Mutating a minibinder against the avian leukosis virus integrase catalytic domain

The target was the integrase catalytic domain of the Gag-Pol polyprotein from avian leukosis virus subgroup A.

Target sequence: RGLGPLQIWQTDFTLEPRMAPRSWLAVTVDTASSAIVVTQHGRVTSVAAQHHWATAIAVLGRPKAIKTDNGSCFTSKSTREWLARWGIAHTTGIPGNSQGQAMVERANRLLKDKIRVLAEGDGFMKRIPTSKQGELLAKAMYALNHFERGENTKTPIQKHWRPT

Starting minibinder sequence: MSKDFKEVLKIVKKLLKAVKEGDEEKAIKLVMELIKVRSKLVNYPELKFKAQQAIVDLIIAIGYEANGGKVDYERAKKILEEFEKEVKELEKKE

A model of the two together, with the target as the first chain:
Amino acid sequence: RGLGPLQIWQTDFTLEPRMAPRSWLAVTVDTASSAIVVTQHGRVTSVAAQHHWATAIAVLGRPKAIKTDNGSCFTSKSTREWLARWGIAHTTGIPGNSQGQAMVERANRLLKDKIRVLAEGDGFMKRIPTSKQGELLAKAMYALNHFERGENTKTPIQKHWRPT
Amino acid sequence: MSKDFKEVLKIVKKLLKAVKEGDEEKAIKLVMELIKVRSKLVNYPELKFKAQQAIVDLIIAIGYEANGGKVDYERAKKILEEFEKEVKELEKKE
């Protein structure tokens, strides 16, 4: 957990069958603000991770460090060089120890639950039609970032840009 | 011209210079400045969206995928020229 916004991010890929055929969601959470960025991908690759982080940086700014599991997309030479070019430190968890990714695992659950609620509200009980997936994912991300969550009196976006 | 549009255009012009000079470090620093300026565009949601699109494309161009791990300065230049045009067009509508 970072002491302020843009210190430590957690990033993971998670499978969301409702978004088939591009069913892999790349999810980043800022560990201080709880702000979330999500992008949709067909495969888990180094390129997908780098494109996801380009979006996350554009939305949230550049973090000091990103924490991931030790999946090959995150530990590849291409990804290490990409992160070094942008001046971003990279850490991985101890193999077999999932506690180090707790915040992104929670973000995954919140995101999937929001996707389910929005999809079912639109009448999509299983797969979301391809033409609707982008808008629905954007709505889910907006809801998670722009409404108060839990005991906080500020939204994640408010905490991210105005941390006091 | 509003202060927000002026601030965005100022950074775009500096970025174009850095890209034309092949100054990678300065280009990265200026992209980070553009990200900060974008975060403050509360009154201009269309400009804020266009800035996000340009920033993503710039980070990818600076991320070297199309040019074997080197900055794609030609693509970065095109992105900036197109974004500059879009900013000016949006300013006229405002």

Every effect was computed by comparing predicted interfaces, and no structure or outcome was measured.

In the first round, the binder carrying Gly63 to Gln and Gly69 to Arg was predicted to perform on par with the starting design, which stayed the baseline. Gln63 hydrogen-bonded to the target's His51 and Arg85, but position 69, in the same loop, lost its backbone bond to that arginine. Gains and losses may have cancelled.

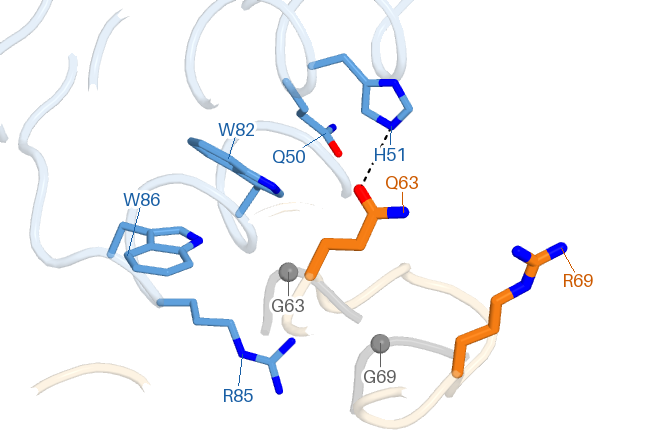
Gly63 to Gln and Gly69 to Arg, with old side chains in gray, new ones in orange, and target residues including His51 and Arg85 in blue. Dashes in these pictures mark polar contacts in a single prediction; the text goes by what most predictions agree on, which may be fewer bonds.

Within the binder's third helix, Gln52 to Phe greatly decreased predicted affinity. The glutamine had rested against target Val59. The mutant could not be placed reliably, so a ring too bulky for the site is only a guess.

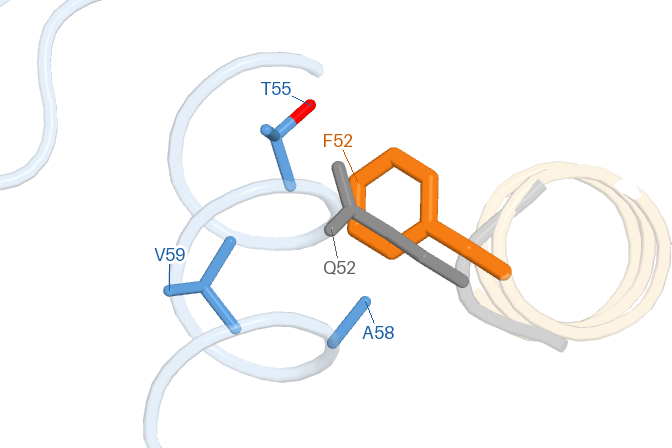
Gln52 to Phe beside target Thr55, Ala58 and Val59.

For Ile55 to Tyr with Val71 to Trp, predicted affinity was severely compromised. Ile55 had sat against target Ala58, while Val71 grazed target Arg85. No dependable complex emerged, and neither mutation could be singled out.

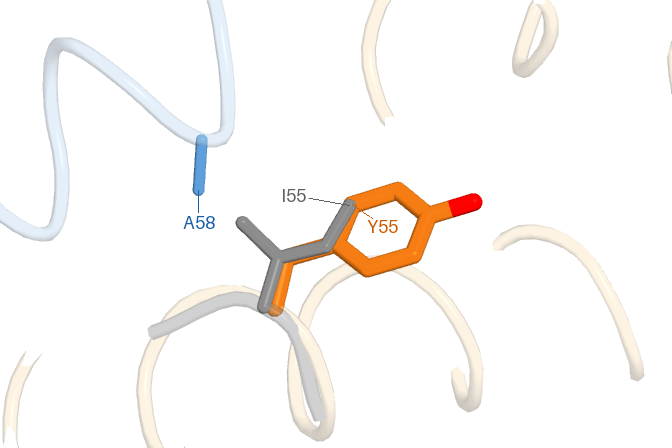
Ile55 to Tyr beside target Ala58.

Making Ile59 to Leu and Tyr64 to Leu left the baseline the better predicted binder. Leu59 kept the isoleucine's contacts with target Ala54, Ile57 and Trp86 but lost Trp82, while Leu64 settled against target Val47 and Gln50. Side-chain shape may matter at 59, though the pair was not separated.

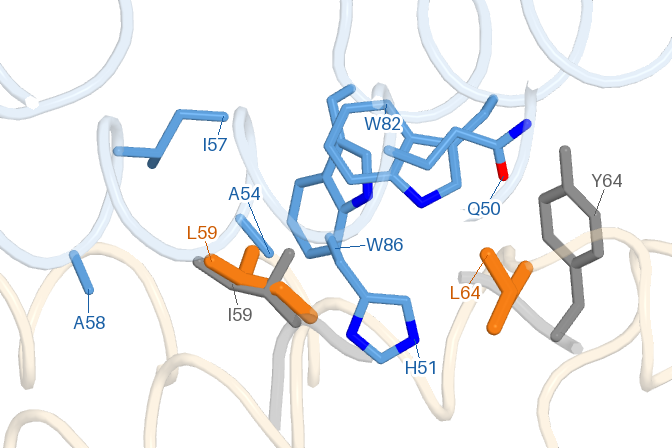
Ile59 to Leu and Tyr64 to Leu among target Gln50, Ala54, Ile57, Trp82 and Trp86.

The mutations Ala51 to Lys and Tyr64 to Pro sharply reduced predicted affinity. Ala51 had made no stable contact, and Tyr64 only brushed target Gln50 and Trp82. Proline may have distorted the loop, but there was no trustworthy complex to inspect.

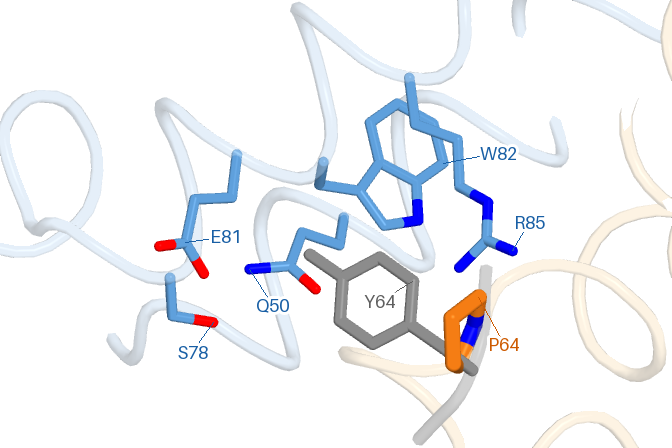
Tyr64 to Pro near target Gln50, Ser78 and Trp82.

Against the target, the Tyr64 to Phe variant was predicted to do about as well as the baseline. Without its hydroxyl, the ring lay against target Ser78, Glu81 and Trp82. This closer packing brought no clear benefit, and the mutation was dropped.

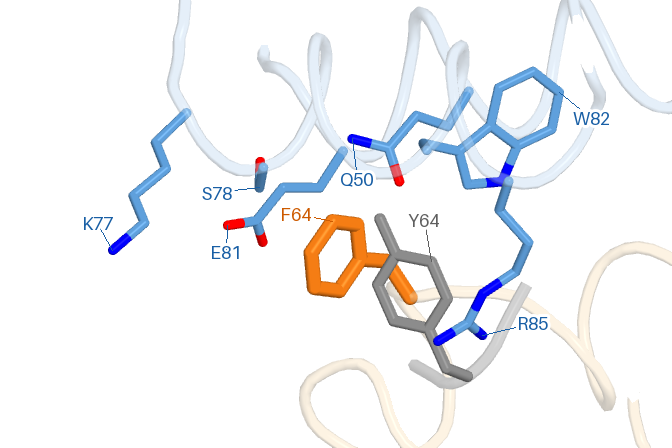
Tyr64 to Phe near target Ser78, Glu81 and Trp82.

In the binder's second helix, Ser39 to Phe left predicted affinity essentially unaltered and was not kept. Both side chains touched target Trp161, so the site seemed to tolerate a ring without rewarding it.

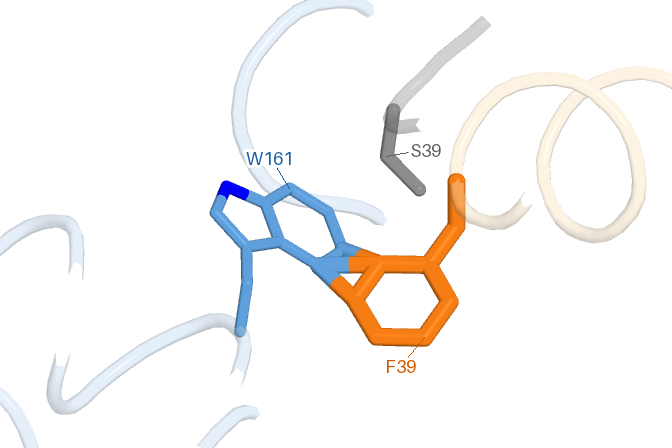
Ser39 to Phe beside target Trp161.

For Gly22 to Lys with Met32 to Asp, predicted affinity was greatly improved, and the pair entered the baseline. Met32 had lain against target Arg62 and Trp86, whereas Asp32 answered the arginine's positive charge with a salt bridge. The binder's loop also gained backbone hydrogen bonds to target Trp82 and Arg85. Position 22 made no lasting contact before or after, so the aspartate was the likelier cause, though this round did not isolate it.

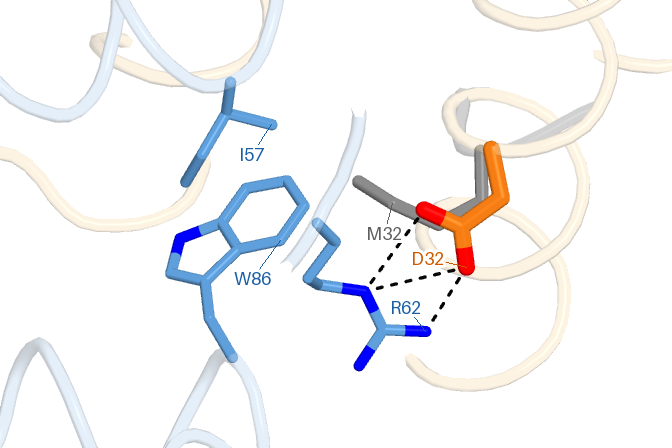
Met32 to Asp near target Ile57, Arg62 and Trp86.

With Ile35 to Ala and Arg38 to Ile, the baseline remained by far the better predicted binder. Ala35 scarcely reached target Ile57, against which the isoleucine had packed, and Ile38 lost the arginine's light touch on target Ala58 and Val59. Loss of hydrophobic packing at 35 is a plausible cause, but either mutation could have contributed.

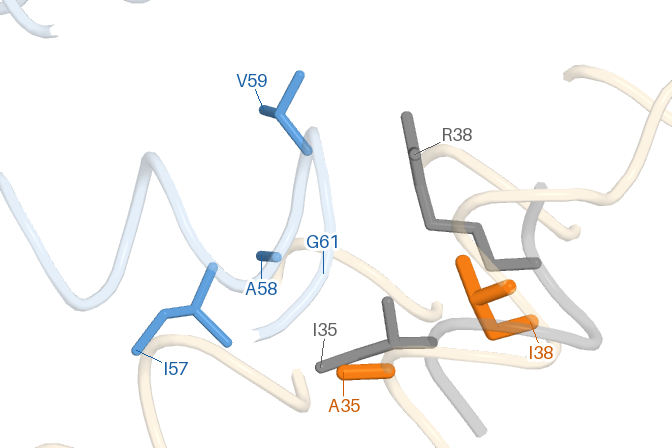
Ile35 to Ala and Arg38 to Ile opposite target Ile57, Ala58 and Val59.

Together, Ile62 to Trp and Lys70 to Ser enhanced predicted affinity, and both were carried forward. Ile62 had contacted target Trp86 and made a backbone hydrogen bond to Arg85. The broader indole lay against both target residues, as suits an aromatic ring beside an arginine and a tryptophan. Ser70 gave up the lysine's glancing contact with that arginine, possibly easing charge repulsion.

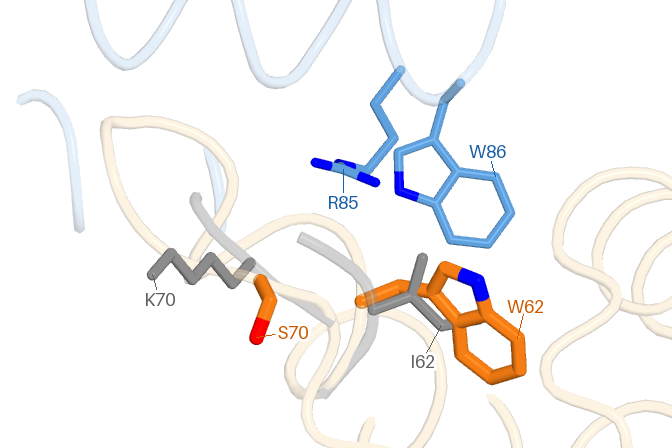
Ile62 to Trp and Lys70 to Ser beside target Arg85 and Trp86.

The Tyr64 to Gly variant was predicted to perform better than the baseline, and replaced it. Like the tyrosine, Gly64 only skimmed target Gln50 and Trp82, so its own contacts did not explain the gain. Nearby, the binder's Ile59 and Trp62 gained backbone hydrogen bonds to target Trp82 and Trp86 respectively, and its Ile60 reached target Ala54. Glycine's flexibility may have let the loop and the adjoining helix settle more closely.

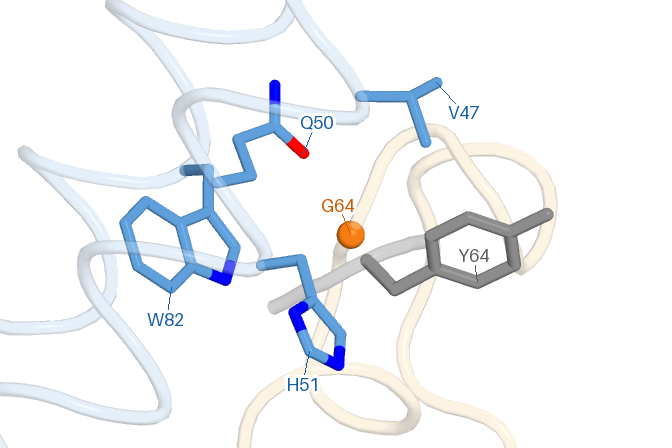
Tyr64 to Gly near target Val47, Gln50 and Trp82.

Within that loop, Trp62 to His with Gly63 to Phe decreased predicted affinity. His62 still met target Trp86 but lost the backbone bond to it and the packing against Arg85. Phe63 found target Trp82, yet the binder's Ile28 and Val31 came away from target Trp86, suggesting that a change in the loop could unseat the second helix.

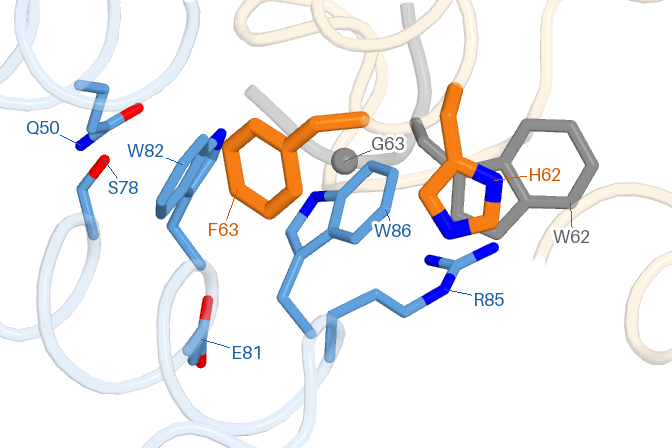
Trp62 to His and Gly63 to Phe near target Trp82, Arg85 and Trp86.

For Arg38 to Lys with Trp62 to Ile, computed affinity was about the same, and the baseline stood. Lys38 turned a faint contact with target Ala58 and Val59 into hydrogen bonds to their backbone. Ile62 kept contact with target Trp86 and made its backbone bond to Arg85 instead. Either the mutations offset each other or the tryptophan was dispensable.

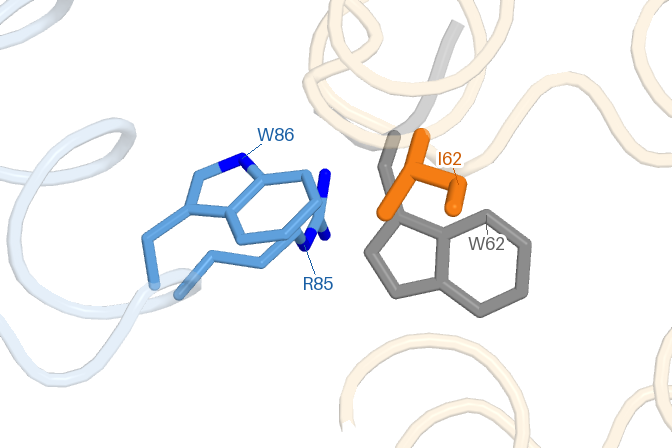
Trp62 to Ile beside target Arg85 and Trp86.

Introducing Asp32 to Glu and Gln52 to Leu left the baseline ahead in predicted binding. Glu32 preserved the salt bridge with target Arg62, and Leu52 packed against target Ala58, which the glutamine had only brushed. However, binder Val31 lost target Trp86, and binder Ile59 lost its backbone bond to target Trp82. The longer acid or the leucine may have shifted the helices.

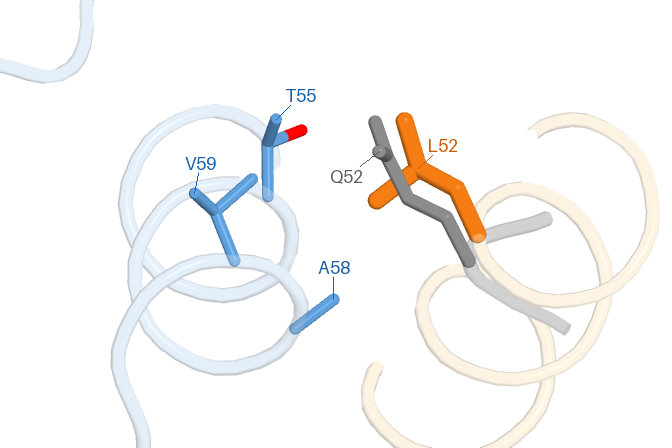
Gln52 to Leu beside target Thr55, Ala58 and Val59.

The reversions Trp62 to Ile and Ser70 to Lys were roughly neutral for predicted affinity and were not adopted. The indole's packing against target Arg85 gave way to backbone hydrogen bonds from binder positions 62, 63 and 69, with Lys70 just reaching the same arginine. With Gly64 present, the earlier advantage of Trp62 and Ser70 was no longer evident, perhaps because the loop could engage the arginine either way.

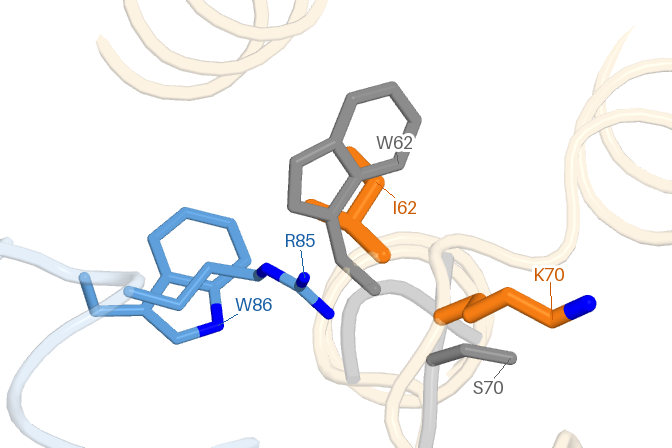
Trp62 to Ile and Ser70 to Lys beside target Arg85 and Trp86.

Against the target, the Ile35 to Leu variant was predicted to perform worse than the baseline. Leucine retained target Ile57 and Ala58 and added Gly61, but the binder's third helix lost interactions with target Ala54, Thr55 and Trp82. The two side chains are isomers, so branching apparently mattered to how the helices sat.

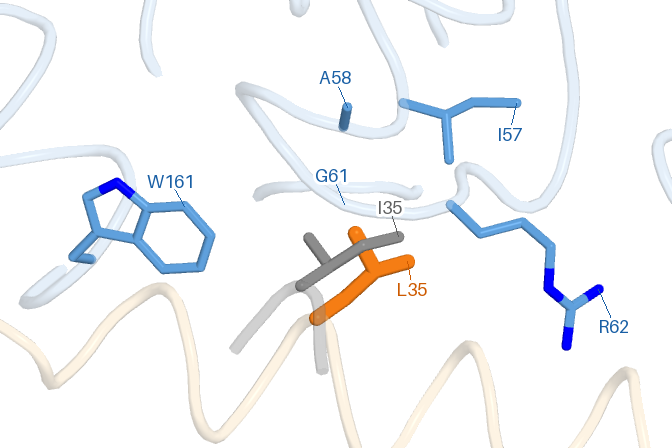
Ile35 to Leu opposite target Ile57, Ala58 and Gly61.

Changing the binder's Ile28 to Asp and Gly63 to Tyr greatly decreased modelled affinity. Position 28 exchanged packing against target Trp86 for a salt bridge with Arg62, and Tyr63 lay against target Arg85 and Trp86, where glycine had made little contact. Meanwhile, binder Glu24 lost its salt bridge with target Arg85, and binder Val31 left the tryptophan. The new interactions apparently could not repay these losses.

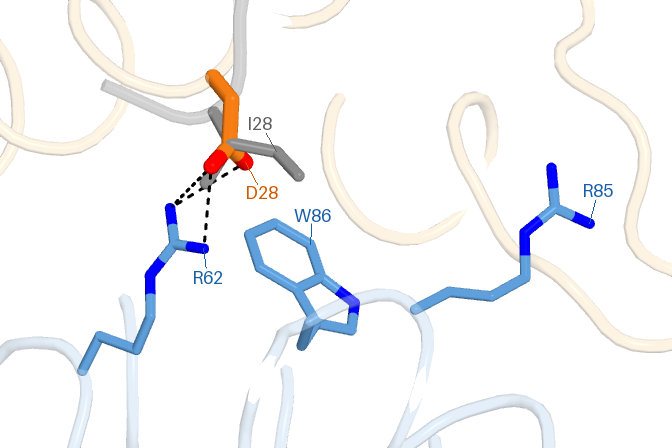
Ile28 to Asp near target Arg62, Arg85 and Trp86.

For Ile35 to Phe with Ile60 to Lys, predicted affinity was compromised. Phe35 spread across target Ala58 through Gly61 and reached Trp161, but left Ile57. Lys60 traded target Gln50 and Ala54 for His51, and binder Val56 slipped from target Ala54 and Thr55 to Ala58. Either the added bulk or the charge may have spoiled the fit.

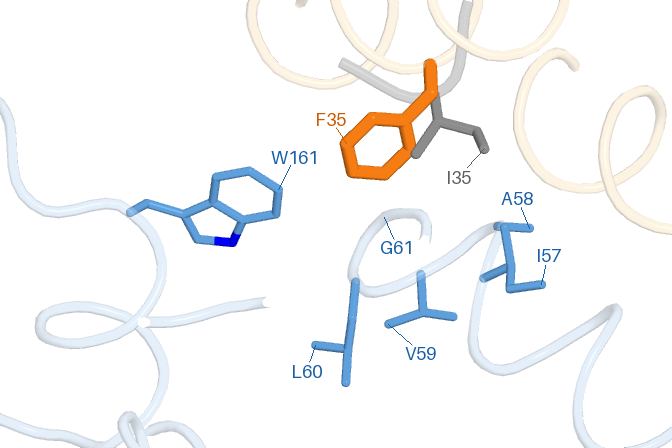
Ile35 to Phe near target Ile57 through Gly61 and Trp161.

The Asp32 to Gln substitution strongly reduced predicted affinity. Glutamine still touched target Arg62 and hydrogen-bonded to its backbone, but a neutral amide could not keep the salt bridge. Made alone, this mutation supported the inference that the charge at 32 drove the earlier large gain.

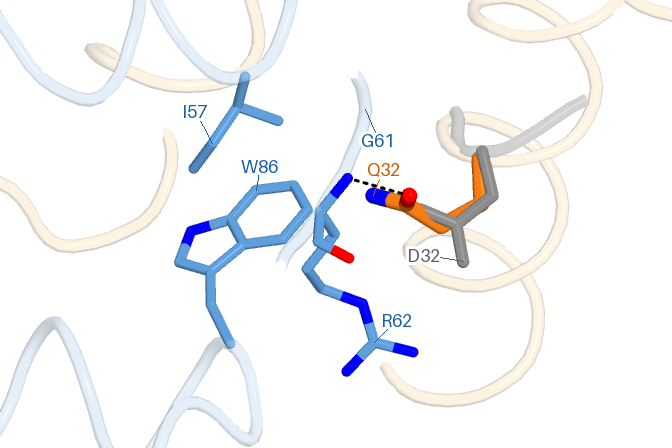
Asp32 to Gln near target Ile57, Arg62 and Trp86.

The best design carried Gly22 to Lys, Met32 to Asp, Ile62 to Trp, Tyr64 to Gly and Lys70 to Ser. It was predicted to bind far better than the starting design, with a confidently modelled interface.

Final sequence: MSKDFKEVLKIVKKLLKAVKEKDEEKAIKLVDELIKVRSKLVNYPELKFKAQQAIVDLIIAWGGEANGGSVDYERAKKILEEFEKEVKELEKKE

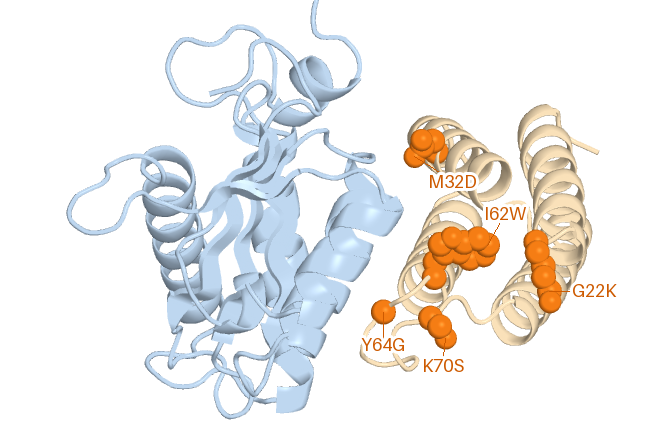
The final complex, with the target in pale blue, the binder in pale orange and side chains that differ from the start as orange spheres.

Overall, the predictions favored a binder that laid aliphatic side chains over the target's exposed hydrophobic surface and met the neighboring arginines with acids. Binder Asp32 paired with target Arg62 was the best-supported preference, and binder Glu24, never varied, paired with target Arg85. The binder's Ile28 and Val31 covered target Trp86, while its Ile35, Ile55, Val56, Ile59 and Ile60 covered the target helix around Ala54, Ile57 and Ala58. Isoleucine was preferred at 35, even over leucine. In the binder's loop, the predictions favored glycine at 64 and then accepted either tryptophan or isoleucine at 62.

The predictions argued against a neutral residue at binder position 32 or a phenylalanine at 52. Less certainly, since these came in pairs, they disfavored aromatic rings at 35, 55 and 63, charges at 28 and 60, and proline at 64. Extra contacts at a mutated position often brought no predicted benefit when the existing packing gave way elsewhere.